# Fitting a nanobody to the helices of a dehydratase

How can one binder satisfy a surface that is both greasy and polar? The target, 4a-hydroxytetrahydrobiopterin dehydratase from Oceanospirillales, presents a mostly helical site where leucine, isoleucine and alanine lie among glutamates, glutamines and an arginine. A binder must cover the hydrocarbon while finding partners for any polar groups it buries.

Target sequence: MSQCLEETALQTALAAMPGWEHLLVDGADAIGKCWHFADFAGAFRMAEQVAALAEERNHHPRMTVDWGKLTILWWSHEAGGVTSADLQMAQGCDAISG

Starting nanobody: QVQLVESGGGLAKPGGSLRLSCVATGTVSSIFAMGWYRQAPGKDRELVAEIFVKGWIFYADSVKGRFTISRDDAKNAVYLQMSDLKSEDTAVYYCNILDRVSRSSTTYFGAYWGQGTRVTVSS

Folding the sequences together gives this model.
Amino acid sequence: MSQCLEETALQTALAAMPGWEHLLVDGADAIGKCWHFADFAGAFRMAEQVAALAEERNHHPRMTVDWGKLTILWWSHEAGGVTSADLQMAQGCDAISG
Amino acid sequence: QVQLVESGGGLAKPGGSLRLSCVATGTVSSIFAMGWYRQAPGKDRELVAEIFVKGWIFYADSVKGRFTISRDDAKNAVYLQMSDLKSEDTAVYYCNILDRVSRSSTTYFGAYWGQGTRVTVSS
Repeated sequence: MSQCLEETALQTALAAMPGWEHLLVDGADAIGKCWHFADFAGAFRMAEQVAALAEERNHHPRMTVDWGKLTILWWSHEAGGVTSADLQMAQGCDAISG
Repeated sequence: QVQLVESGGGLAKPGGSLRLSCVATGTVSSIFAMGWYRQAPGKDRELVAEIFVKGWIFYADSVKGRFTISRDDAKNAVYLQMSDLKSEDTAVYYCNILDRVSRSSTTYFGAYWGQGTRVTVSS
């Protein structure tokens, strides 16, 4: 069972993950990052790939698709914060975006 | 069809080292990620390390600084160099490959798993 990372562990992990920031979603610790694109279609195409990865790994983010922008937030609802699974998925997003 | 062959497990003493290897054979489209999971008796399988396309790497906190993952794309192989082994590292280690198949508007990921290689760390 995954447990929330302690604050020091979370900050250490984020130092190695460019563009990912610690934030709160409905009172729970989460991590988030934005990507920029030339248009809506580009943002949506990345979101589709992230969705496919999320289905395979059975761990899902909040995604917001705007014109030219994709925002992705990770946290583990049952744990009430950020777990190692969230960090793994975040790195998968970076691999998708290139 | 893809088959994964793991090797390198065995018995080690605390502080010792082992190197796990995993080679994929068969038809692979585009390997997106390769990694190692482990499962100790009575526990859930956990991610140990994963290396993604373009070189992104994840390590579980419990193994950072002690384990190093690497991949050889020419051989479709992934390796785990385990150093400073502890009794808590005792588990069956499973190789995992995530293959990405994309068609114009649809992406799929297919996961392949090895049969596992046992690592035992004891005095």

All structures and binding effects here come from a prediction model, and none from laboratory tests. Each chain is numbered sequentially, without an antibody numbering scheme. Mutations are always in the nanobody, whose binding loops are CDR1, CDR2 and CDR3, and the dehydratase's residues are marked "target".

## Phe32 to Ile, Val53 to Glu

Problem: How does the starting design fare with Phe32 to Ile in CDR1 and Val53 to Glu in CDR2?

Solution: Computed binding goes down sharply, and the model cannot place the nanobody reliably. Phe32 had covered target Leu53, Gly92, Ala95 and Ile96, while Val53 grazed target Ala95. A smaller side chain and a new charge may both suit this nonpolar patch poorly. The starting design stays.

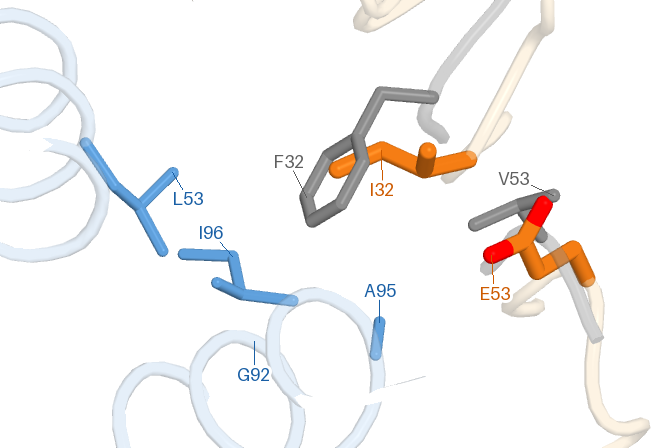
Phe32 to Ile and Val53 to Glu near target Leu53, Gly92, Ala95 and Ile96, with old side chains gray, new ones orange and target residues blue. Dashes in these pictures mark polar contacts in a single prediction; the description keeps to bonds found in a majority of the models.

## Thr106 to Arg, Gly110 to Lys

Problem: What follows from Thr106 to Arg and Gly110 to Lys in CDR3?

Solution: Predicted binding is stronger, and both mutations are kept. Arg106 only brushes target Glu48, as threonine did, and Lys110 newly brushes target Glu56. Positive charge near these glutamates may help, although no salt bridge forms and Thr107 loses a hydrogen bond to target Glu48.

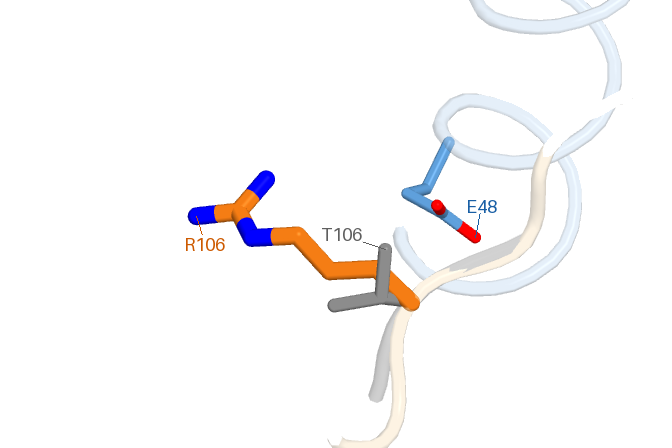
Thr106 to Arg beside target Glu48.

## Arg100 to Asp

Problem: What does reversing a CDR3 charge with Arg100 to Asp do?

Solution: It is predicted to strengthen binding and is carried forward. Arg100's hydrogen bond to target Gln49 disappears, and aspartate makes no lasting contact. However, Thr107 regains its bond to target Glu48 and rests against target Ala52, suggesting that the loop settles more favorably.

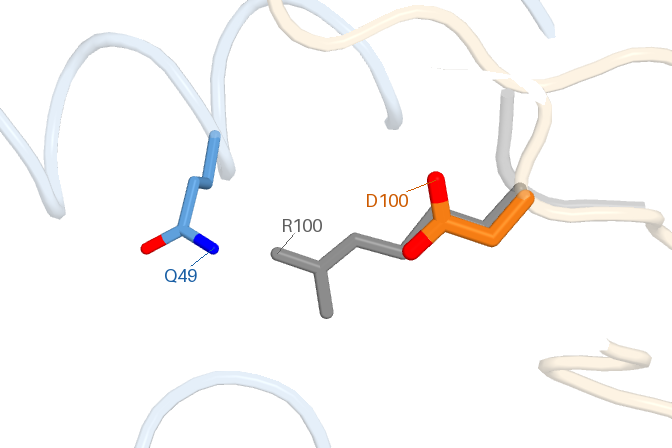
Arg100 to Asp with target Gln49.

## Ala111 to Ser

Problem: Does adding a hydroxyl to CDR3 through Ala111 to Ser matter?

Solution: Computed binding is essentially unchanged, so alanine stays. Serine keeps the packing and backbone hydrogen bond with target Glu56 and adds a side-chain bond, while framework Asp44 loses its bond to target Met1's backbone. An extra hydrogen bond need not bring a net gain.

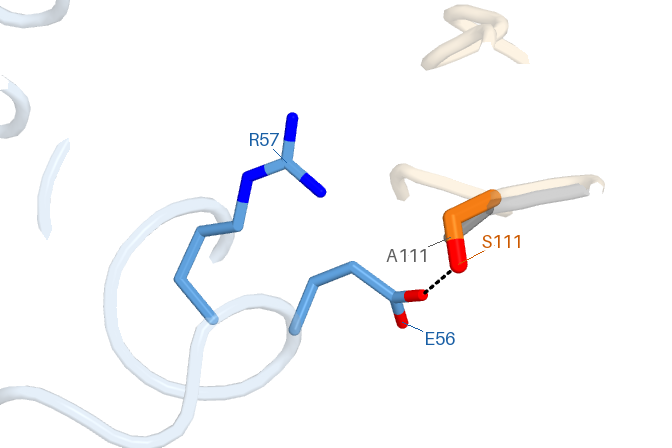
Ala111 to Ser with target Glu56 and Arg57.

## Trp56 to Asn, Phe58 to Leu

Problem: What happens when Trp56 to Asn and Phe58 to Leu remove two CDR2 rings?

Solution: This design is predicted to bind better and becomes the best so far. Trp56 lay against target Asp94 and Ala95, whereas Asn56 hydrogen-bonds to the backbone and side chain of target Gln91. Leu58 keeps target Leu87 and Gln88 but gives up target Ser84. Matching amide with amide may be worth more here than bulk, though neither mutation is tested alone.

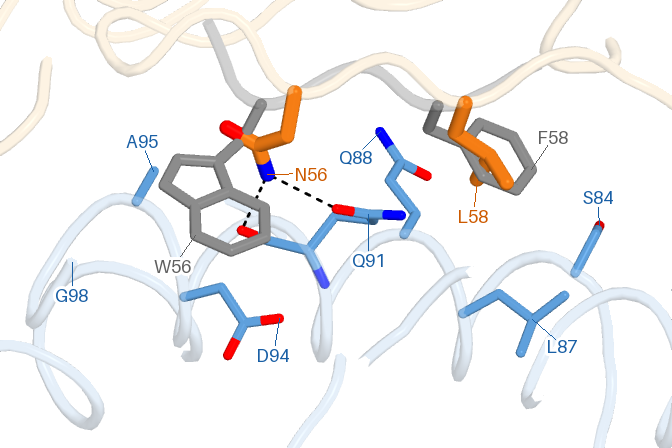
Trp56 to Asn and Phe58 to Leu near target Leu87, Gln88, Gln91, Asp94 and Ala95.

## Ile57 to Pro, Tyr108 to Leu

Problem: How do Ile57 to Pro in CDR2 and Tyr108 to Leu in CDR3 affect the complex?

Solution: Predicted binding is much weaker, and both are dropped. Leu108 lies against target Glu48, Gln49 and Ala52, where tyrosine only grazed the alanine. But position 57 loses its light touch on target Gln91, and Asn56 loses both bonds to that residue. Proline's rigid backbone may distort CDR2.

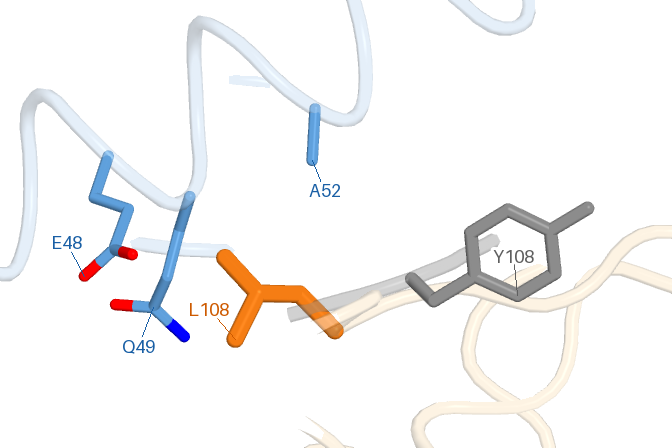
Tyr108 to Leu with target Glu48, Gln49 and Ala52.

## Phe32 to Trp, Phe52 to Leu, Thr107 to Gln

Problem: What comes of changing all three loops with Phe32 to Trp, Phe52 to Leu and Thr107 to Gln?

Solution: Computed binding goes down, so none is kept. Trp32 covers the same patch as phenylalanine. Leu52 retains target Gln91 but loses target Gly92 and Ala95, and Gln107 trades bonds to target Glu48 for one to target Gln49. Asn56's bonds also vanish, so several losses could contribute.

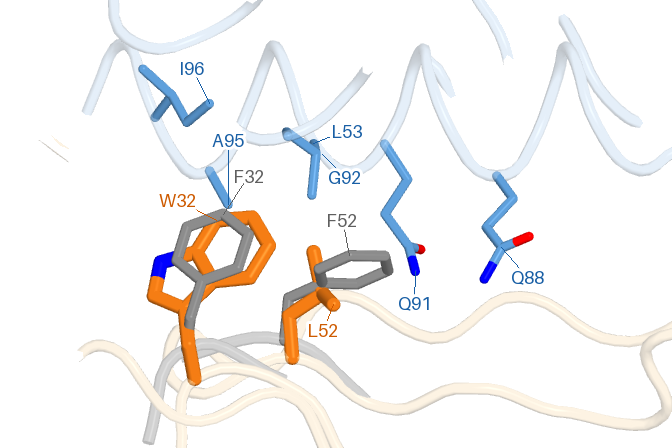
Phe32 to Trp and Phe52 to Leu near target Leu53, Gln91, Gly92, Ala95 and Ile96.

## Ser29 to Tyr, Phe109 to Tyr

Problem: What is the effect of Ser29 to Tyr in CDR1 and Phe109 to Tyr in CDR3?

Solution: Predicted binding holds about level, and neither is adopted. Position 29 stays clear of the target. Tyr109 sits on target Ala52, Leu53 and Glu56 just as phenylalanine does, suggesting that the shared ring does the work.

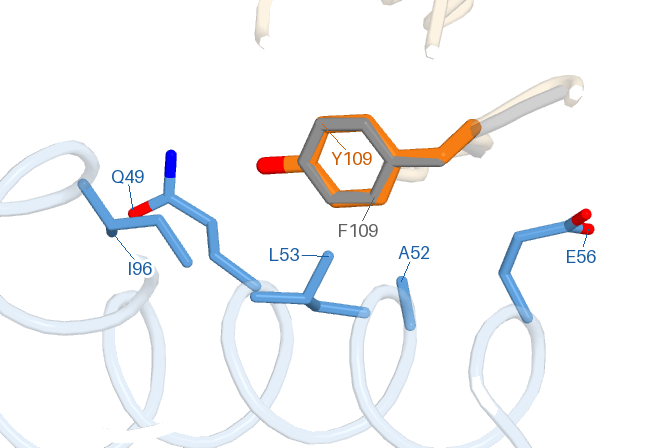
Phe109 to Tyr with target Ala52, Leu53 and Glu56.

## Glu50 to Ser, Phe52 to Tyr, Leu98 to Phe

Problem: How do Glu50 to Ser and Phe52 to Tyr in CDR2 combine with Leu98 to Phe in CDR3?

Solution: The design is far less likely to bind, by the model, which finds no dependable arrangement. It is discarded. Glu50 had formed a salt bridge with target Arg57 and a hydrogen bond with target Gln88, and short, neutral serine cannot replace that charge pairing. Enlarging Phe52 and Leu98, which lay on target Gly92 and Glu56 respectively, may add crowding.

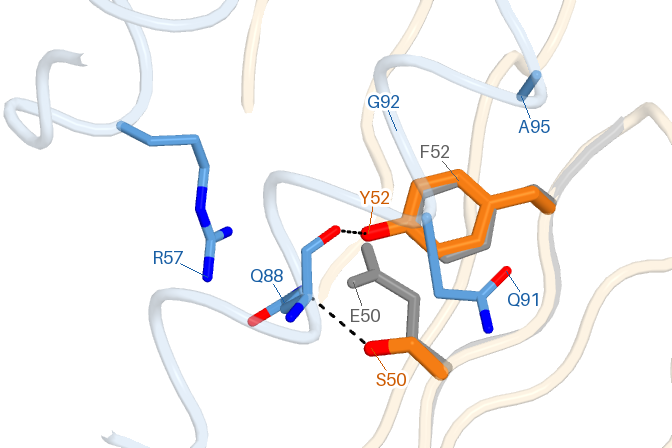
Glu50 to Ser and Phe52 to Tyr near target Arg57, Gln88, Gln91, Gly92 and Ala95.

## Val53 to Ile, Thr107 to Pro

Problem: Where do Val53 to Ile in CDR2 and Thr107 to Pro in CDR3 lead?

Solution: Computed binding hardly moves, and the best design so far stands. Ile53 grazes target Ala95 as valine does. Pro107 loses threonine's hydrogen bonds to target Glu48 but nestles against target Glu48 and Gln49, while Phe109 reaches target Ile96. Packing may offset the lost bonds.

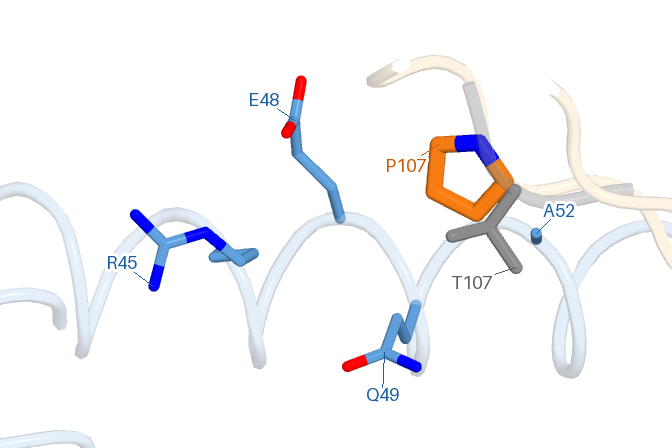
Thr107 to Pro with target Glu48, Gln49 and Ala52.

## Leu58 to Thr, Leu98 to Phe

Problem: What results from Leu58 to Thr in CDR2 and Leu98 to Phe in CDR3?

Solution: The pair is predicted to weaken binding greatly and is set aside. Thr58 keeps target Gln88 but loses target Leu87. Phe98 spreads beyond target Glu56 onto target Leu53 and Arg57, while Phe32 loses target Leu53. The new ring may displace a useful contact, or threonine may cover too little.

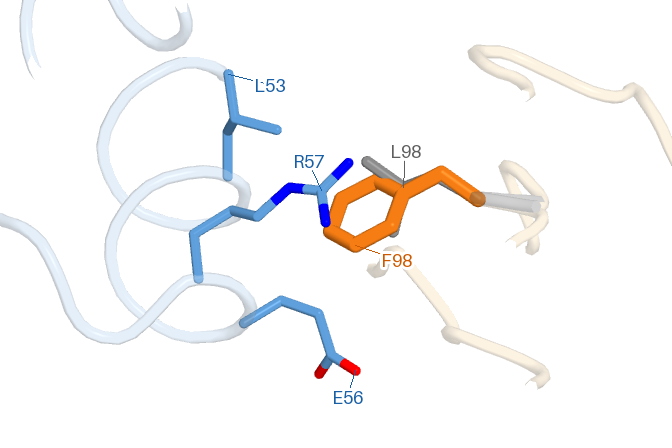
Leu98 to Phe with target Leu53, Glu56 and Arg57.

## Val53 to Ile, Ser105 to Gly, Ala111 to Ser

Problem: What if Val53 to Ile in CDR2 accompanies Ser105 to Gly and Ala111 to Ser in CDR3?

Solution: Computed binding goes up, and all three are carried forward. The contacts do not explain why. Ile53 still grazes target Ala95, position 105 remains off the target, and Ser111 holds target Glu56 as alanine did, while Leu98 loosens from it. Glycine might ease the loop's shape, but its effect is not isolated.

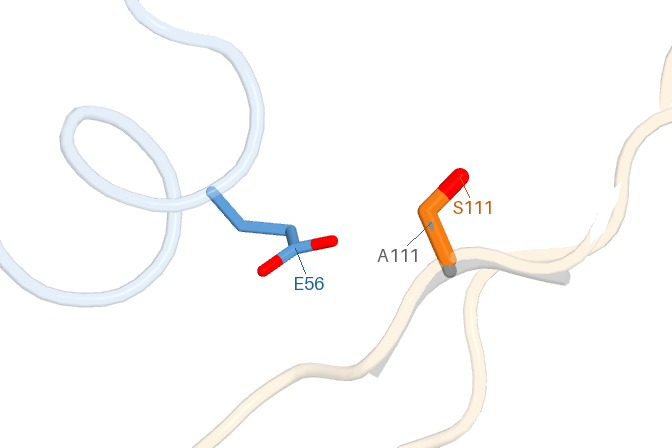
Ala111 to Ser beside target Glu56.

## Phe52 to Tyr, Asn56 to Gly

Problem: How does the nanobody respond to Phe52 to Tyr and Asn56 to Gly in CDR2?

Solution: It is predicted to bind worse, so both are dropped. Tyr52 preserves the ring's packing and adds a hydrogen bond to target Gln88's backbone. Gly56 loses asparagine's bonds to target Gln91, and Lys54 loses one to target Ser97's backbone. These losses plausibly outweigh the gain.

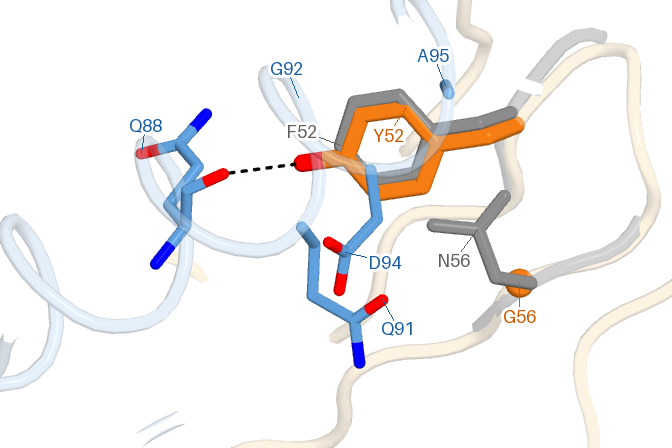
Phe52 to Tyr and Asn56 to Gly near target Gln88, Gln91, Gly92 and Ala95.

## Lys54 to Ala, Asn56 to Ala, Leu98 to Ala

Problem: What do Lys54 to Ala and Asn56 to Ala in CDR2 do alongside Leu98 to Ala in CDR3?

Solution: Predicted binding is far weaker, and the alanines are not kept. Ala54 loses lysine's packing on target Ala95 and its bond to target Ser97, and Ala56 merely skims target Gln91. Leu98's light contacts shrink to target Arg57 alone. Methyl groups probably leave too little to grip the end of the helix.

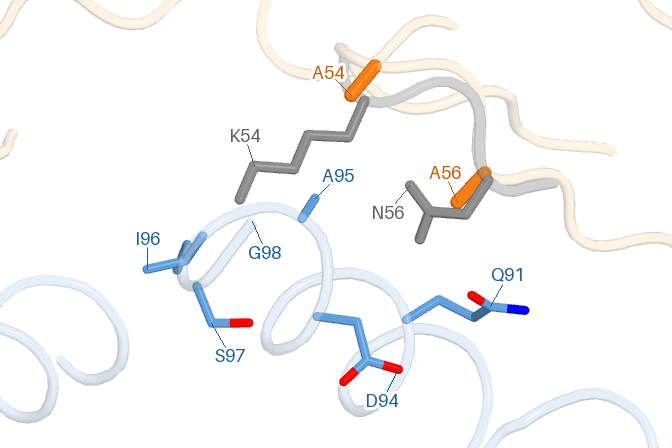
Lys54 to Ala and Asn56 to Ala near target Gln91, Ala95 and Ser97.

## Glu50 to Leu, Ser111 to Ala

Problem: What follows from Glu50 to Leu in CDR2 and Ser111 to Ala in CDR3?

Solution: Computed binding drops steeply, with no trustworthy placement, and the design is discarded. Leucine cannot reproduce glutamate's polar bonds to target Arg57 and Gln88. Alanine at 111 served about as well as serine against target Glu56 earlier, making the loss of Glu50 the likelier cause.

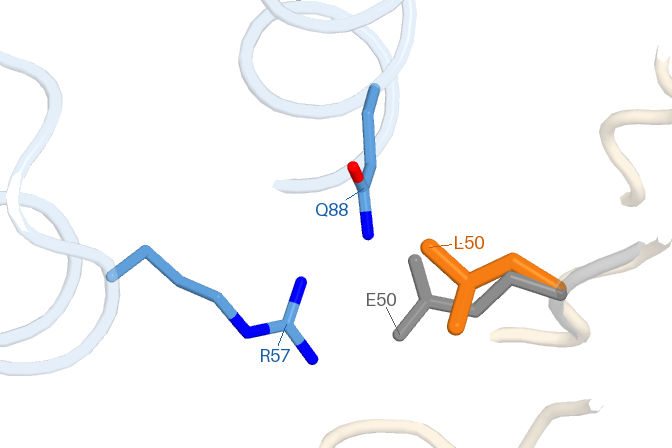
Glu50 to Leu, laid onto the earlier design's pose, with target Arg57 and Gln88.

## Phe52 to Glu, Leu58 to Ile, Arg106 to Ile

Problem: How do Phe52 to Glu and Leu58 to Ile in CDR2 fare with Arg106 to Ile in CDR3?

Solution: The design is predicted to bind far worse, lacks a reliable placement and is not kept. Glu52 puts charge where a ring covered target Gln91, Gly92 and Ala95, which is probably costly. Changing the branching beside target Leu87 and removing positive charge near target Glu48 may contribute too.

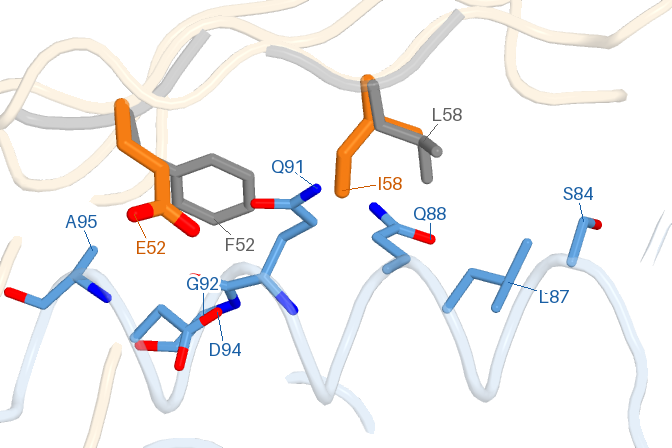
Phe52 to Glu and Leu58 to Ile, laid onto the earlier design's pose, near target Leu87, Gln91, Gly92 and Ala95.

## The resulting nanobody

The best design overall carries Val53 to Ile, Trp56 to Asn, Phe58 to Leu, Arg100 to Asp, Ser105 to Gly, Thr106 to Arg, Gly110 to Lys and Ala111 to Ser. It is predicted to bind far better than the start, with a confidently modelled interface.

Final sequence: QVQLVESGGGLAKPGGSLRLSCVATGTVSSIFAMGWYRQAPGKDRELVAEIFIKGNILYADSVKGRFTISRDDAKNAVYLQMSDLKSEDTAVYYCNILDDVSRSGRTYFKSYWGQGTRVTVSS

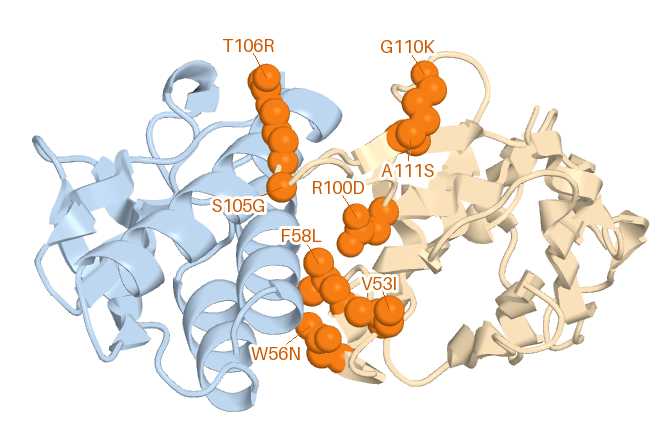
The whole final complex, with the target pale blue, the nanobody pale orange and the side chains that differ from the start as orange spheres.

## What this target wants

The predictions favor aromatic rings at nanobody positions 32, 52 and 109, covering target Ala52, Leu53, Gly92, Ala95 and Ile96, with Leu58 against target Leu87. Around them, they favor matched polar partners: Glu50 for target Arg57 and Gln88, Asn56 for target Gln91, and Lys54 for target Ser97's backbone.

In CDR3, Thr107 bonds to target Glu48, though proline appears tolerated, and a small residue at 111 meets target Glu56 through its backbone. Aspartate is favored over arginine at 100, and positive charges at 106 and 110 are favored as a pair.

Most mutations come in groups, so individual blame is uncertain. The predictions nevertheless argue against removing Glu50, placing acids at 52 or 53, stripping the side chains at 54 and 56, or introducing proline at 57 or phenylalanine at 98.